# Nanobody replacements at the interface with Rpo11

The target was DNA-directed RNA polymerase subunit Rpo11 from Candidatus Parvarchaeota.

Target sequence: MMEIKVLEKEDSSIKFRVQGGTQSVLNLIKEEADSFDNVTFAGFVMEHPLEKSSIFVIKTDGKDAEKTLKKIIEKTESDLKEAKKELNALFK

Starting nanobody, numbered sequentially like the target: QVQLVESGGGLVQPGGSLRLSCVDSRSIDDGYIKNWYRQAPGKERELVAALFLGDVTVYADSVKGRFTISRDNAKNTVYLQMRDLKPEDTAVYYCNLQDVKTTLPTPWGQGTQVTVSS

Structure prediction before any mutation:
């Protein structure tokens, strides 16, 4: 099971650990974050590759880092739901 | 593709200090995450410290307060300053630079051995 733990939260920066996430999932979140105009930086490093522990940092140009992270996750979920809907339409 | 060369390792007594160095022109580029990893015998490689854009740092819990990652832009160098060294810090230490856009890191180099022994 994938778990997220916020390590540090500031107005324009949020640092969080992702436990149980594969590199492909981490890359998806990073790509979604990069699509936001107010995101000035999104990146992650593998802390413990075999235990699937990674540290993610997101920075924003305003005092909206927490709100922006929530929007990034919501957009990722929405994109996956849209892909599911498109697949279901193809197989009717 | 040229591997990075780590330097500054050695044999030191517990409580001692060492400063590791890694020289590369990309170390001054905010598009790269600057990392130090270590690998002790029989253990997996683990992150020791990372330097993100805006001087945001990440440290392994076992080294917080004792190790400091930094860079010197004039020398194209990433440093790992190690203080209050303990026997459990004994490992080969590696640096790499990770492109933020592609997520691709530089290849592992040979590393620099740090041995903490009384």

All structures and effects described here came from a predictive model, not from measurement, and real binding may differ.

## V58T

The first candidate, V58T in CDR2 of the binder, was computed to be favorable. Valine had rested against target Lys15 and Ile55, and threonine kept both contacts, while binder Phe52 gained Ile55 and binder Ala50 lost target Val45. A small hydroxyl-bearing side chain may suit this spot between a charged and a nonpolar residue, although no new hydrogen bond appeared. This candidate became the template, the design on which further replacements were made.

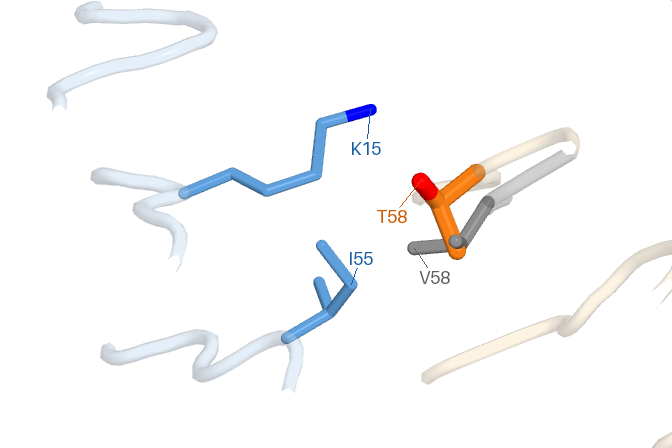
V58T beside target Lys15 and Ile55, with the old side chain in gray, the new one in orange and target residues in blue. Throughout, dashed lines are the polar contacts of just the one model drawn; some don't hold up in repeat predictions, and the text doesn't count them.

## F52Q + T103K

Pairing F52Q in CDR2 with T103K in CDR3 was computed to be unfavorable. Phe52 had spanned a hydrophobic patch formed by target Phe41, Val45, Ile55 and Val57, of which glutamine reached only Phe41 and Val45. Lys103 kept target Phe44 but exchanged Lys30 for Asn27, and hydrogen bonds from binder Gln98 and Val100 disappeared. Either replacement could have been responsible.

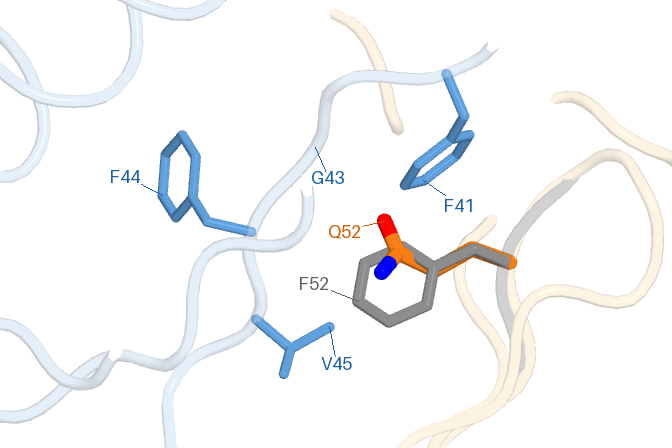
F52Q near target Phe41, Gly43, Phe44 and Val45, with the old binder superimposed on the new pose.

## G54L

G54L, in CDR2, was computed to be strongly unfavorable. Glycine had only grazed target Lys59, and leucine merely brushed Thr40. Elsewhere, binder Ile33 lost target Gly43 and Val45, and the framework contacts shifted. The loop may need glycine's flexibility or small size, since the local contacts hardly explained so large an effect.

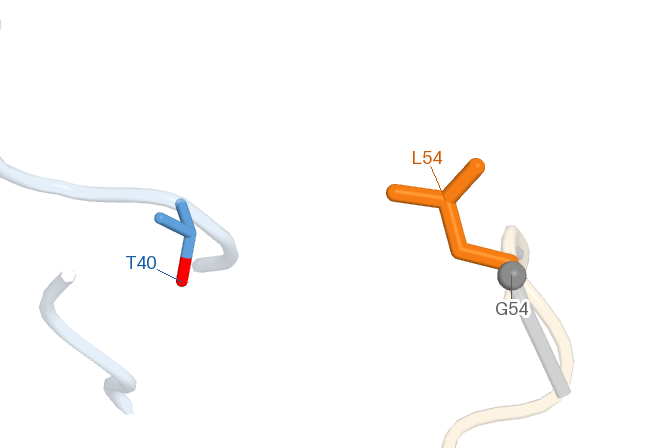
G54L near target Thr40, with the old binder superimposed on the new pose.

## F52W + V56I

The combined CDR2 replacements F52W + V56I were computed to be neutral. Tryptophan retained all of phenylalanine's partners and added target Gly43 and Phe44, while position 56 moved from target Val57 to Lys59. Binder Thr58 gained a hydrogen bond to target Lys15, but binder Ile33 lost Gly43. The patch seemed to accommodate a larger aromatic ring, though without net benefit in this pairing, and the template was kept.

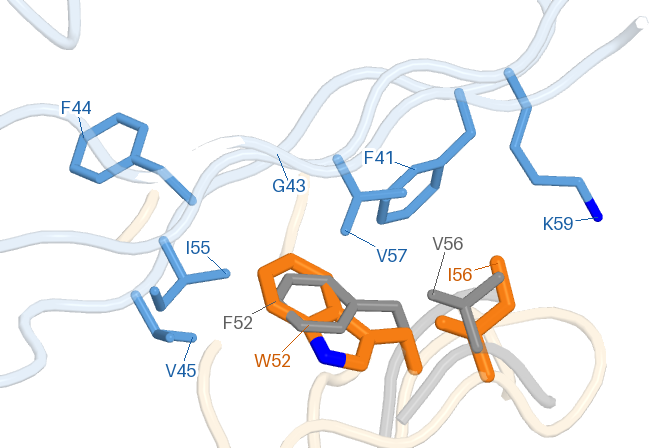
F52W + V56I with target Phe41, Gly43, Phe44, Val45, Ile55, Val57 and Lys59.

## F52L + T58V

An unfavorable effect was computed for F52L + T58V. Leucine at binder position 52 held target Phe41 and Val57 but let go of Val45 and Ile55. The restored Val58 touched target Ile55 without reaching Lys15. Both positions thus covered less of the target, and this candidate alone could not apportion the cost.

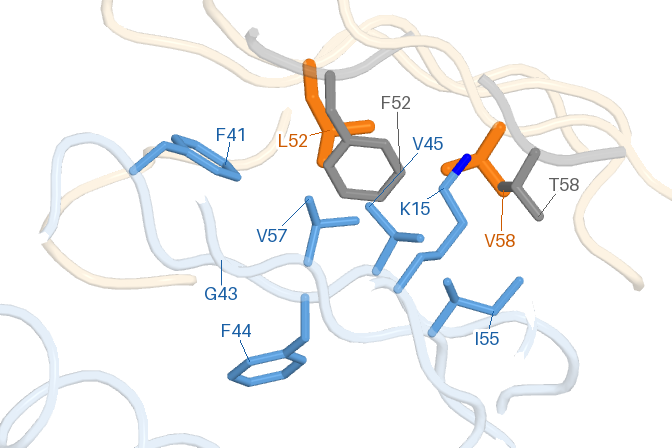
F52L + T58V among target Lys15, Phe41, Val45, Ile55 and Val57.

## F52H

On its own, F52H was computed to be unfavorable. Histidine stayed against target Phe41 and Val45 but lost Ile55 and Val57, and neighboring binder Leu53 came away from Phe41. Although aromatic, histidine is smaller and more polar than phenylalanine, which probably made it a poorer cover for this hydrophobic surface.

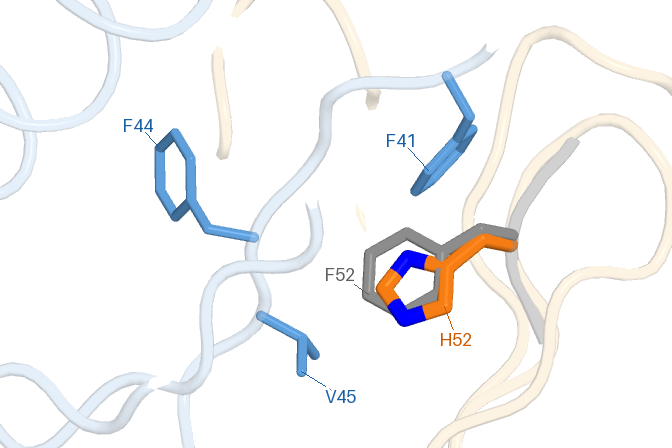
F52H near target Phe41, Phe44 and Val45, with the old binder superimposed on the new pose.

## I33L

The CDR1 replacement I33L was also computed to be unfavorable. Isoleucine had contacted target Gly43 and Val45, whereas leucine kept only Val45. Binder Phe52 also lost target Ile55, and binder Val100 lost Phe41. Because the two isomers are similarly hydrophobic, the result suggested that shape mattered, with isoleucine perhaps helping to seat the adjacent loops.

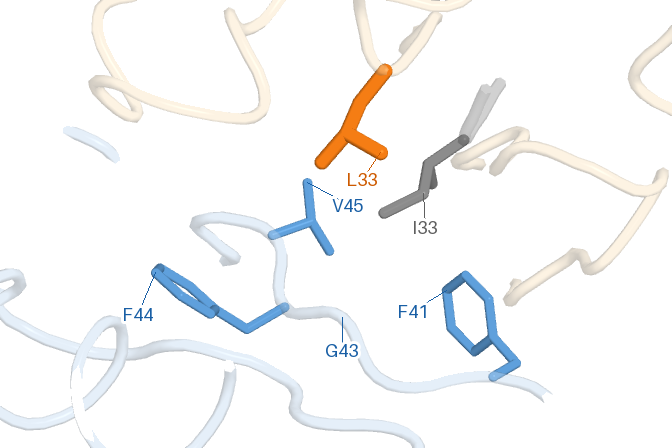
I33L facing target Phe41, Gly43, Phe44 and Val45.

## L53F

No appreciable change was computed for L53F in CDR2. Phenylalanine lay against target Phe41 and Lys59 just as leucine had, and the other contacts stayed the same. The ring apparently fitted without offering anything extra, so the template retained leucine.

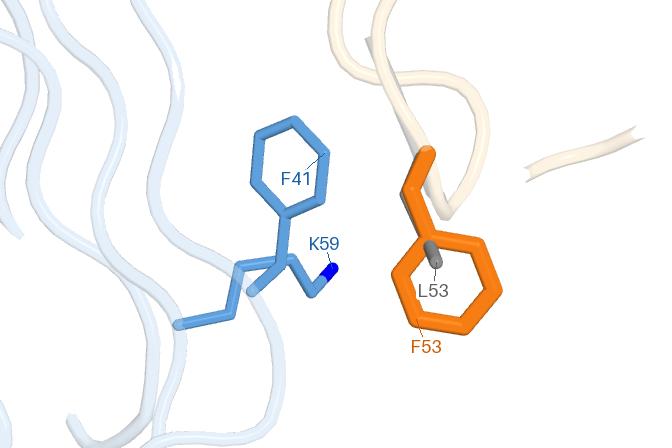
L53F beside target Phe41 and Lys59.

## T58S

T58S was likewise computed to be neutral. Serine, which lacks threonine's methyl group, made only glancing contact with target Lys15 and Ile55. Close packing at binder position 58 therefore seemed dispensable, at least while a hydroxyl remained. Threonine stayed in the template.

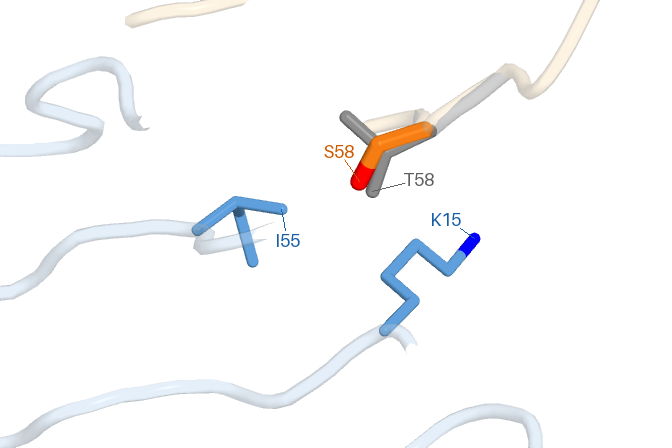
T58S beside target Lys15 and Ile55.

## L53G + T58V

Together, L53G + T58V were computed to make little difference. Glycine largely gave up leucine's contacts with target Phe41 and Lys59, while Val58 kept Lys15 and Ile55. Binder Phe52 exchanged target Ile55 for Phe44. Since valine had earlier fared worse than threonine, the contacts did not readily explain this result, and the advantage of a hydroxyl at position 58 may depend on its surroundings. Neither replacement was retained.

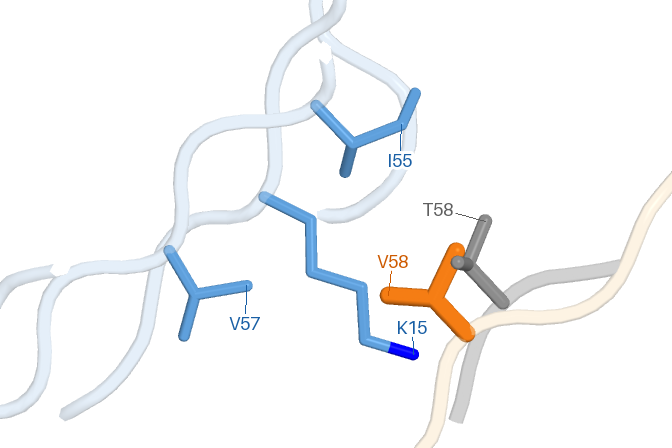
T58V with target Lys15, Ile55 and Val57.

## F52L

Tested alone, F52L was computed to be unfavorable. Leucine again kept target Phe41 and Val57 and lost Val45 and Ile55. Binder Leu47 and Ala50 picked up Val45, evidently without compensating. This replacement could therefore have accounted for the earlier F52L + T58V result, and it suggested that the patch needed a broad ring as well as hydrophobicity.

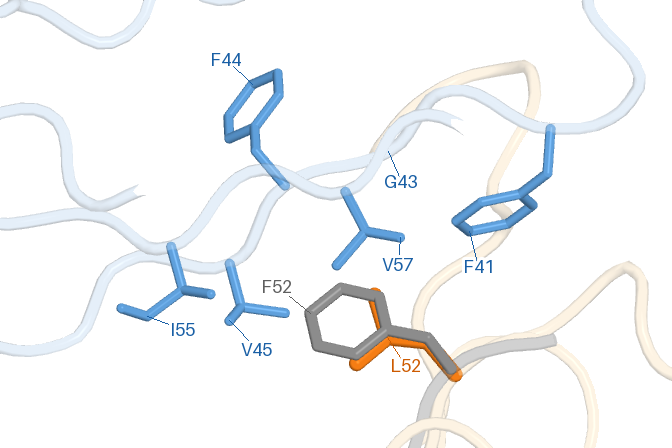
F52L over target Phe41, Gly43, Phe44, Val45, Ile55 and Val57.

## F52D

For F52D, the computed effect was strongly unfavorable. The complex could no longer be placed with confidence, so no contacts could be assigned to the aspartate. A short, charged side chain would leave the target's hydrophobic patch poorly covered and would be costly to bury, a likely reason for the severity of the result.

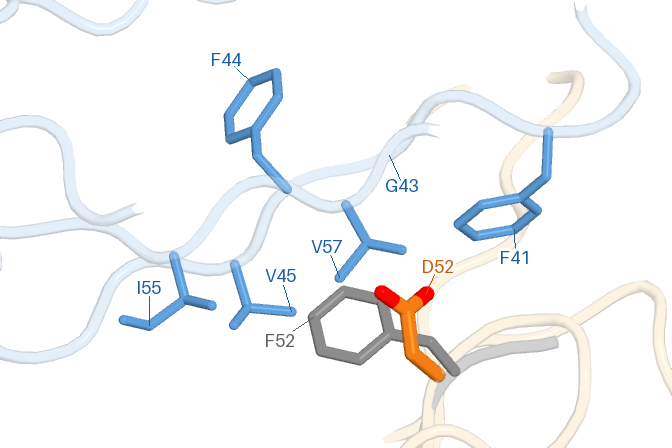
F52D near target Phe41, Val45, Ile55 and Val57, with the variant superimposed on the earlier design's pose.

## I33F

I33F was computed to be unfavorable. The ring kept target Gly43 and reached Phe41 but lost Val45. Binder Val100 lost both its Phe41 contact and its backbone hydrogen bond to target Lys30, and binder Phe52 lost Ile55. As with leucine, a different shape at position 33 seemed to unsettle the neighboring loops.

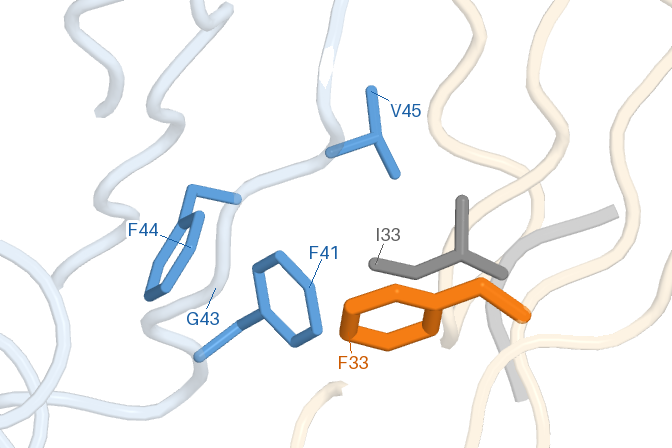
I33F facing target Phe41, Gly43, Phe44 and Val45.

## L53Y + V100N

Combining L53Y in CDR2 with V100N in CDR3 was computed to be favorable. Tyrosine kept leucine's contacts with target Phe41 and Lys59. Asparagine preserved valine's Phe41 contact and backbone hydrogen bond to target Lys30, and added a hydrogen bond to the backbone of target Ala42. Binder Phe52 also gained target Phe44, while binder Ile33 lost Gly43.

The new bond was a plausible source of the gain, since a small amide can satisfy exposed backbone groups on a strand, but neither replacement was tested alone. Both were carried into the new template.

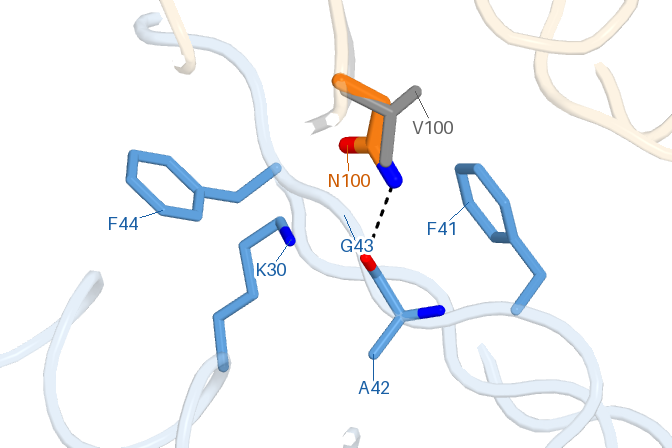
V100N with target Lys30, Phe41, Ala42, Gly43 and Phe44.

## V56D + P105E

The acidic pair V56D + P105E was computed to be neutral. Val56 in CDR2 had touched target Val57 and Lys59. Aspartate lost Val57 and formed salt bridges with Lys15 and Lys59, but also came close to the like-charged target Glu8, so attraction and repulsion may have offset each other. Position 105 in CDR3 made no lasting target contact as either proline or glutamate. The template was unchanged.

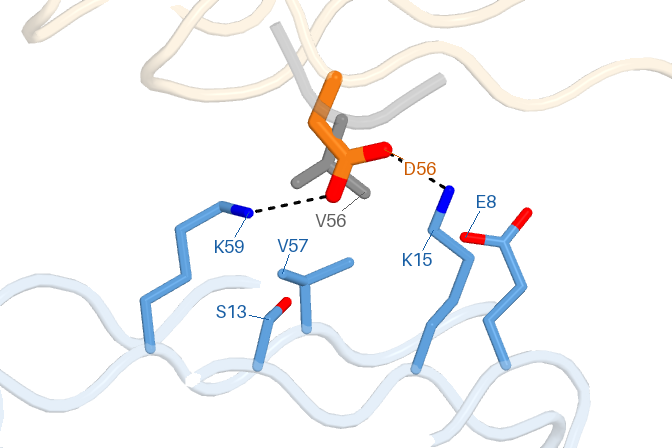
V56D among target Glu8, Ser13, Lys15, Val57 and Lys59.

## I33T + Y53W

The candidate carrying I33T + Y53W was computed to be unfavorable. In this template Ile33 had contacted target Phe41 and Val45, whereas the smaller, more polar threonine had no stable partner. Tryptophan kept target Phe41 but lost Lys59, and binder Glu44 and Glu46 both left target His48. The sensitivity of position 33 made I33T the likelier cause, although it was not isolated.

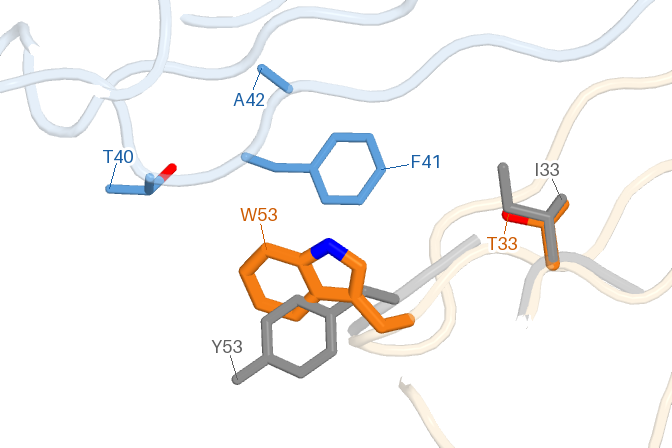
I33T + Y53W with target Thr40, Phe41 and Ala42, the old binder superimposed on the new pose.

## I33T + N35D

A strongly unfavorable effect was computed for I33T + N35D, both in CDR1. Thr33 again lost hold of the target, and Asp35, like the asparagine before it, only skimmed target Val45. The changes elsewhere matched those of the preceding candidate, so the contacts did not explain the larger penalty. Placing a charge near the hydrophobic patch may have added to it.

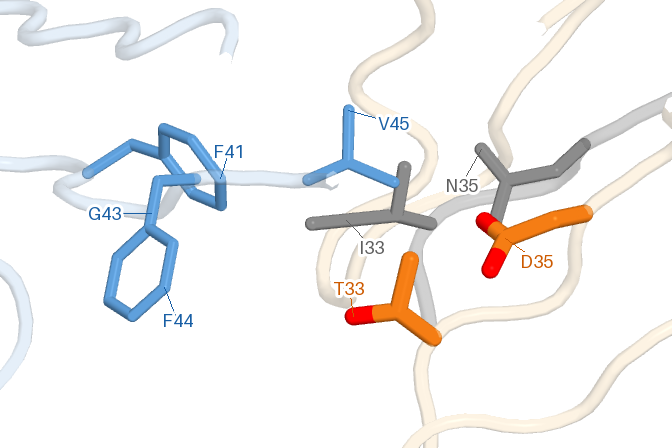
I33T + N35D facing target Phe41, Gly43, Phe44 and Val45.

## N100Y

N100Y was computed to be strongly unfavorable. Tyrosine retained the Phe41 contact and the backbone hydrogen bond to target Lys30, but lost the bond to Ala42. Valine had also lacked that bond, so the size of the penalty suggested an additional cost, perhaps from fitting a bulky ring into a site suited to compact residues.

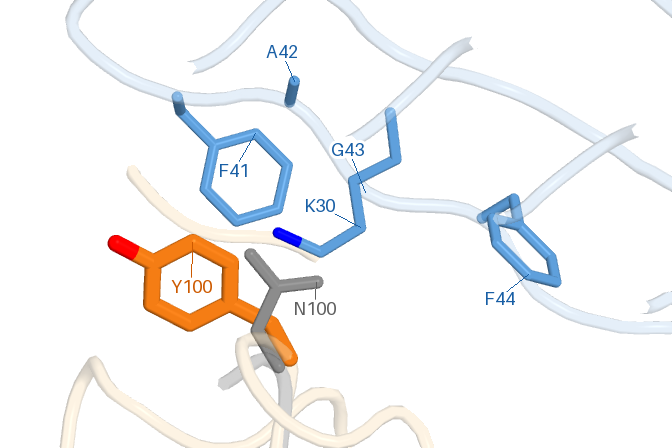
N100Y with target Lys30, Phe41, Ala42, Gly43 and Phe44.

## The final design

The best design was the template carrying L53Y + V58T + V100N. Relative to the starting nanobody, it was computed to be strongly favorable, although its interface was predicted with only moderate confidence.

Final sequence: QVQLVESGGGLVQPGGSLRLSCVDSRSIDDGYIKNWYRQAPGKERELVAALFYGDVTTYADSVKGRFTISRDNAKNTVYLQMRDLKPEDTAVYYCNLQDNKTTLPTPWGQGTQVTVSS

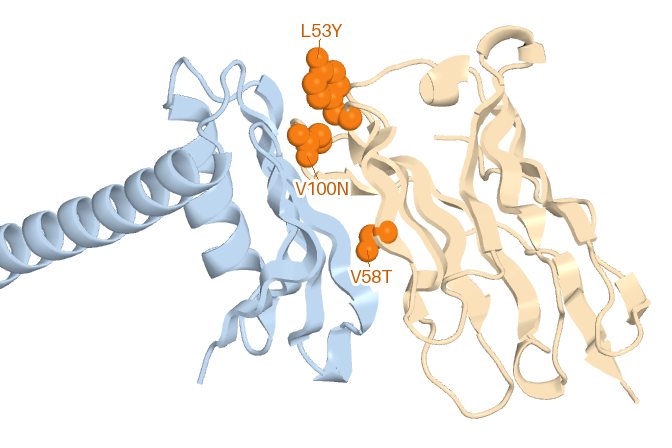
The final complex, with the target in pale blue, the binder in pale orange and the side chains that differ from the start as orange spheres.

## What the predictions favored against Rpo11

Above all, the predictions favored covering the hydrophobic strand surface at target Phe41, Val45, Ile55 and Val57. This called for a large aromatic at binder position 52: phenylalanine served well, and tryptophan was tolerated alongside V56I. Beside it, position 33 did best with isoleucine.

Around this core, compact polar residues were preferred at two sites: asparagine at binder position 100, bonding to the backbone of target Ala42, and threonine or serine at position 58, near target Lys15 and Ile55. Positions 53 and 56 appeared more permissive, though added salt bridges brought no net gain. The final design also held the target backbone at Phe44, Met46 and Glu47 through binder Gln98, Tyr37 and Leu47, respectively, but these positions were never varied.

The predictions argued against smaller, polar or charged residues at binder position 52, reshaping Ile33, and adding bulk at Gly54 or position 100. They also disfavored aspartate at position 35, at least in combination with I33T.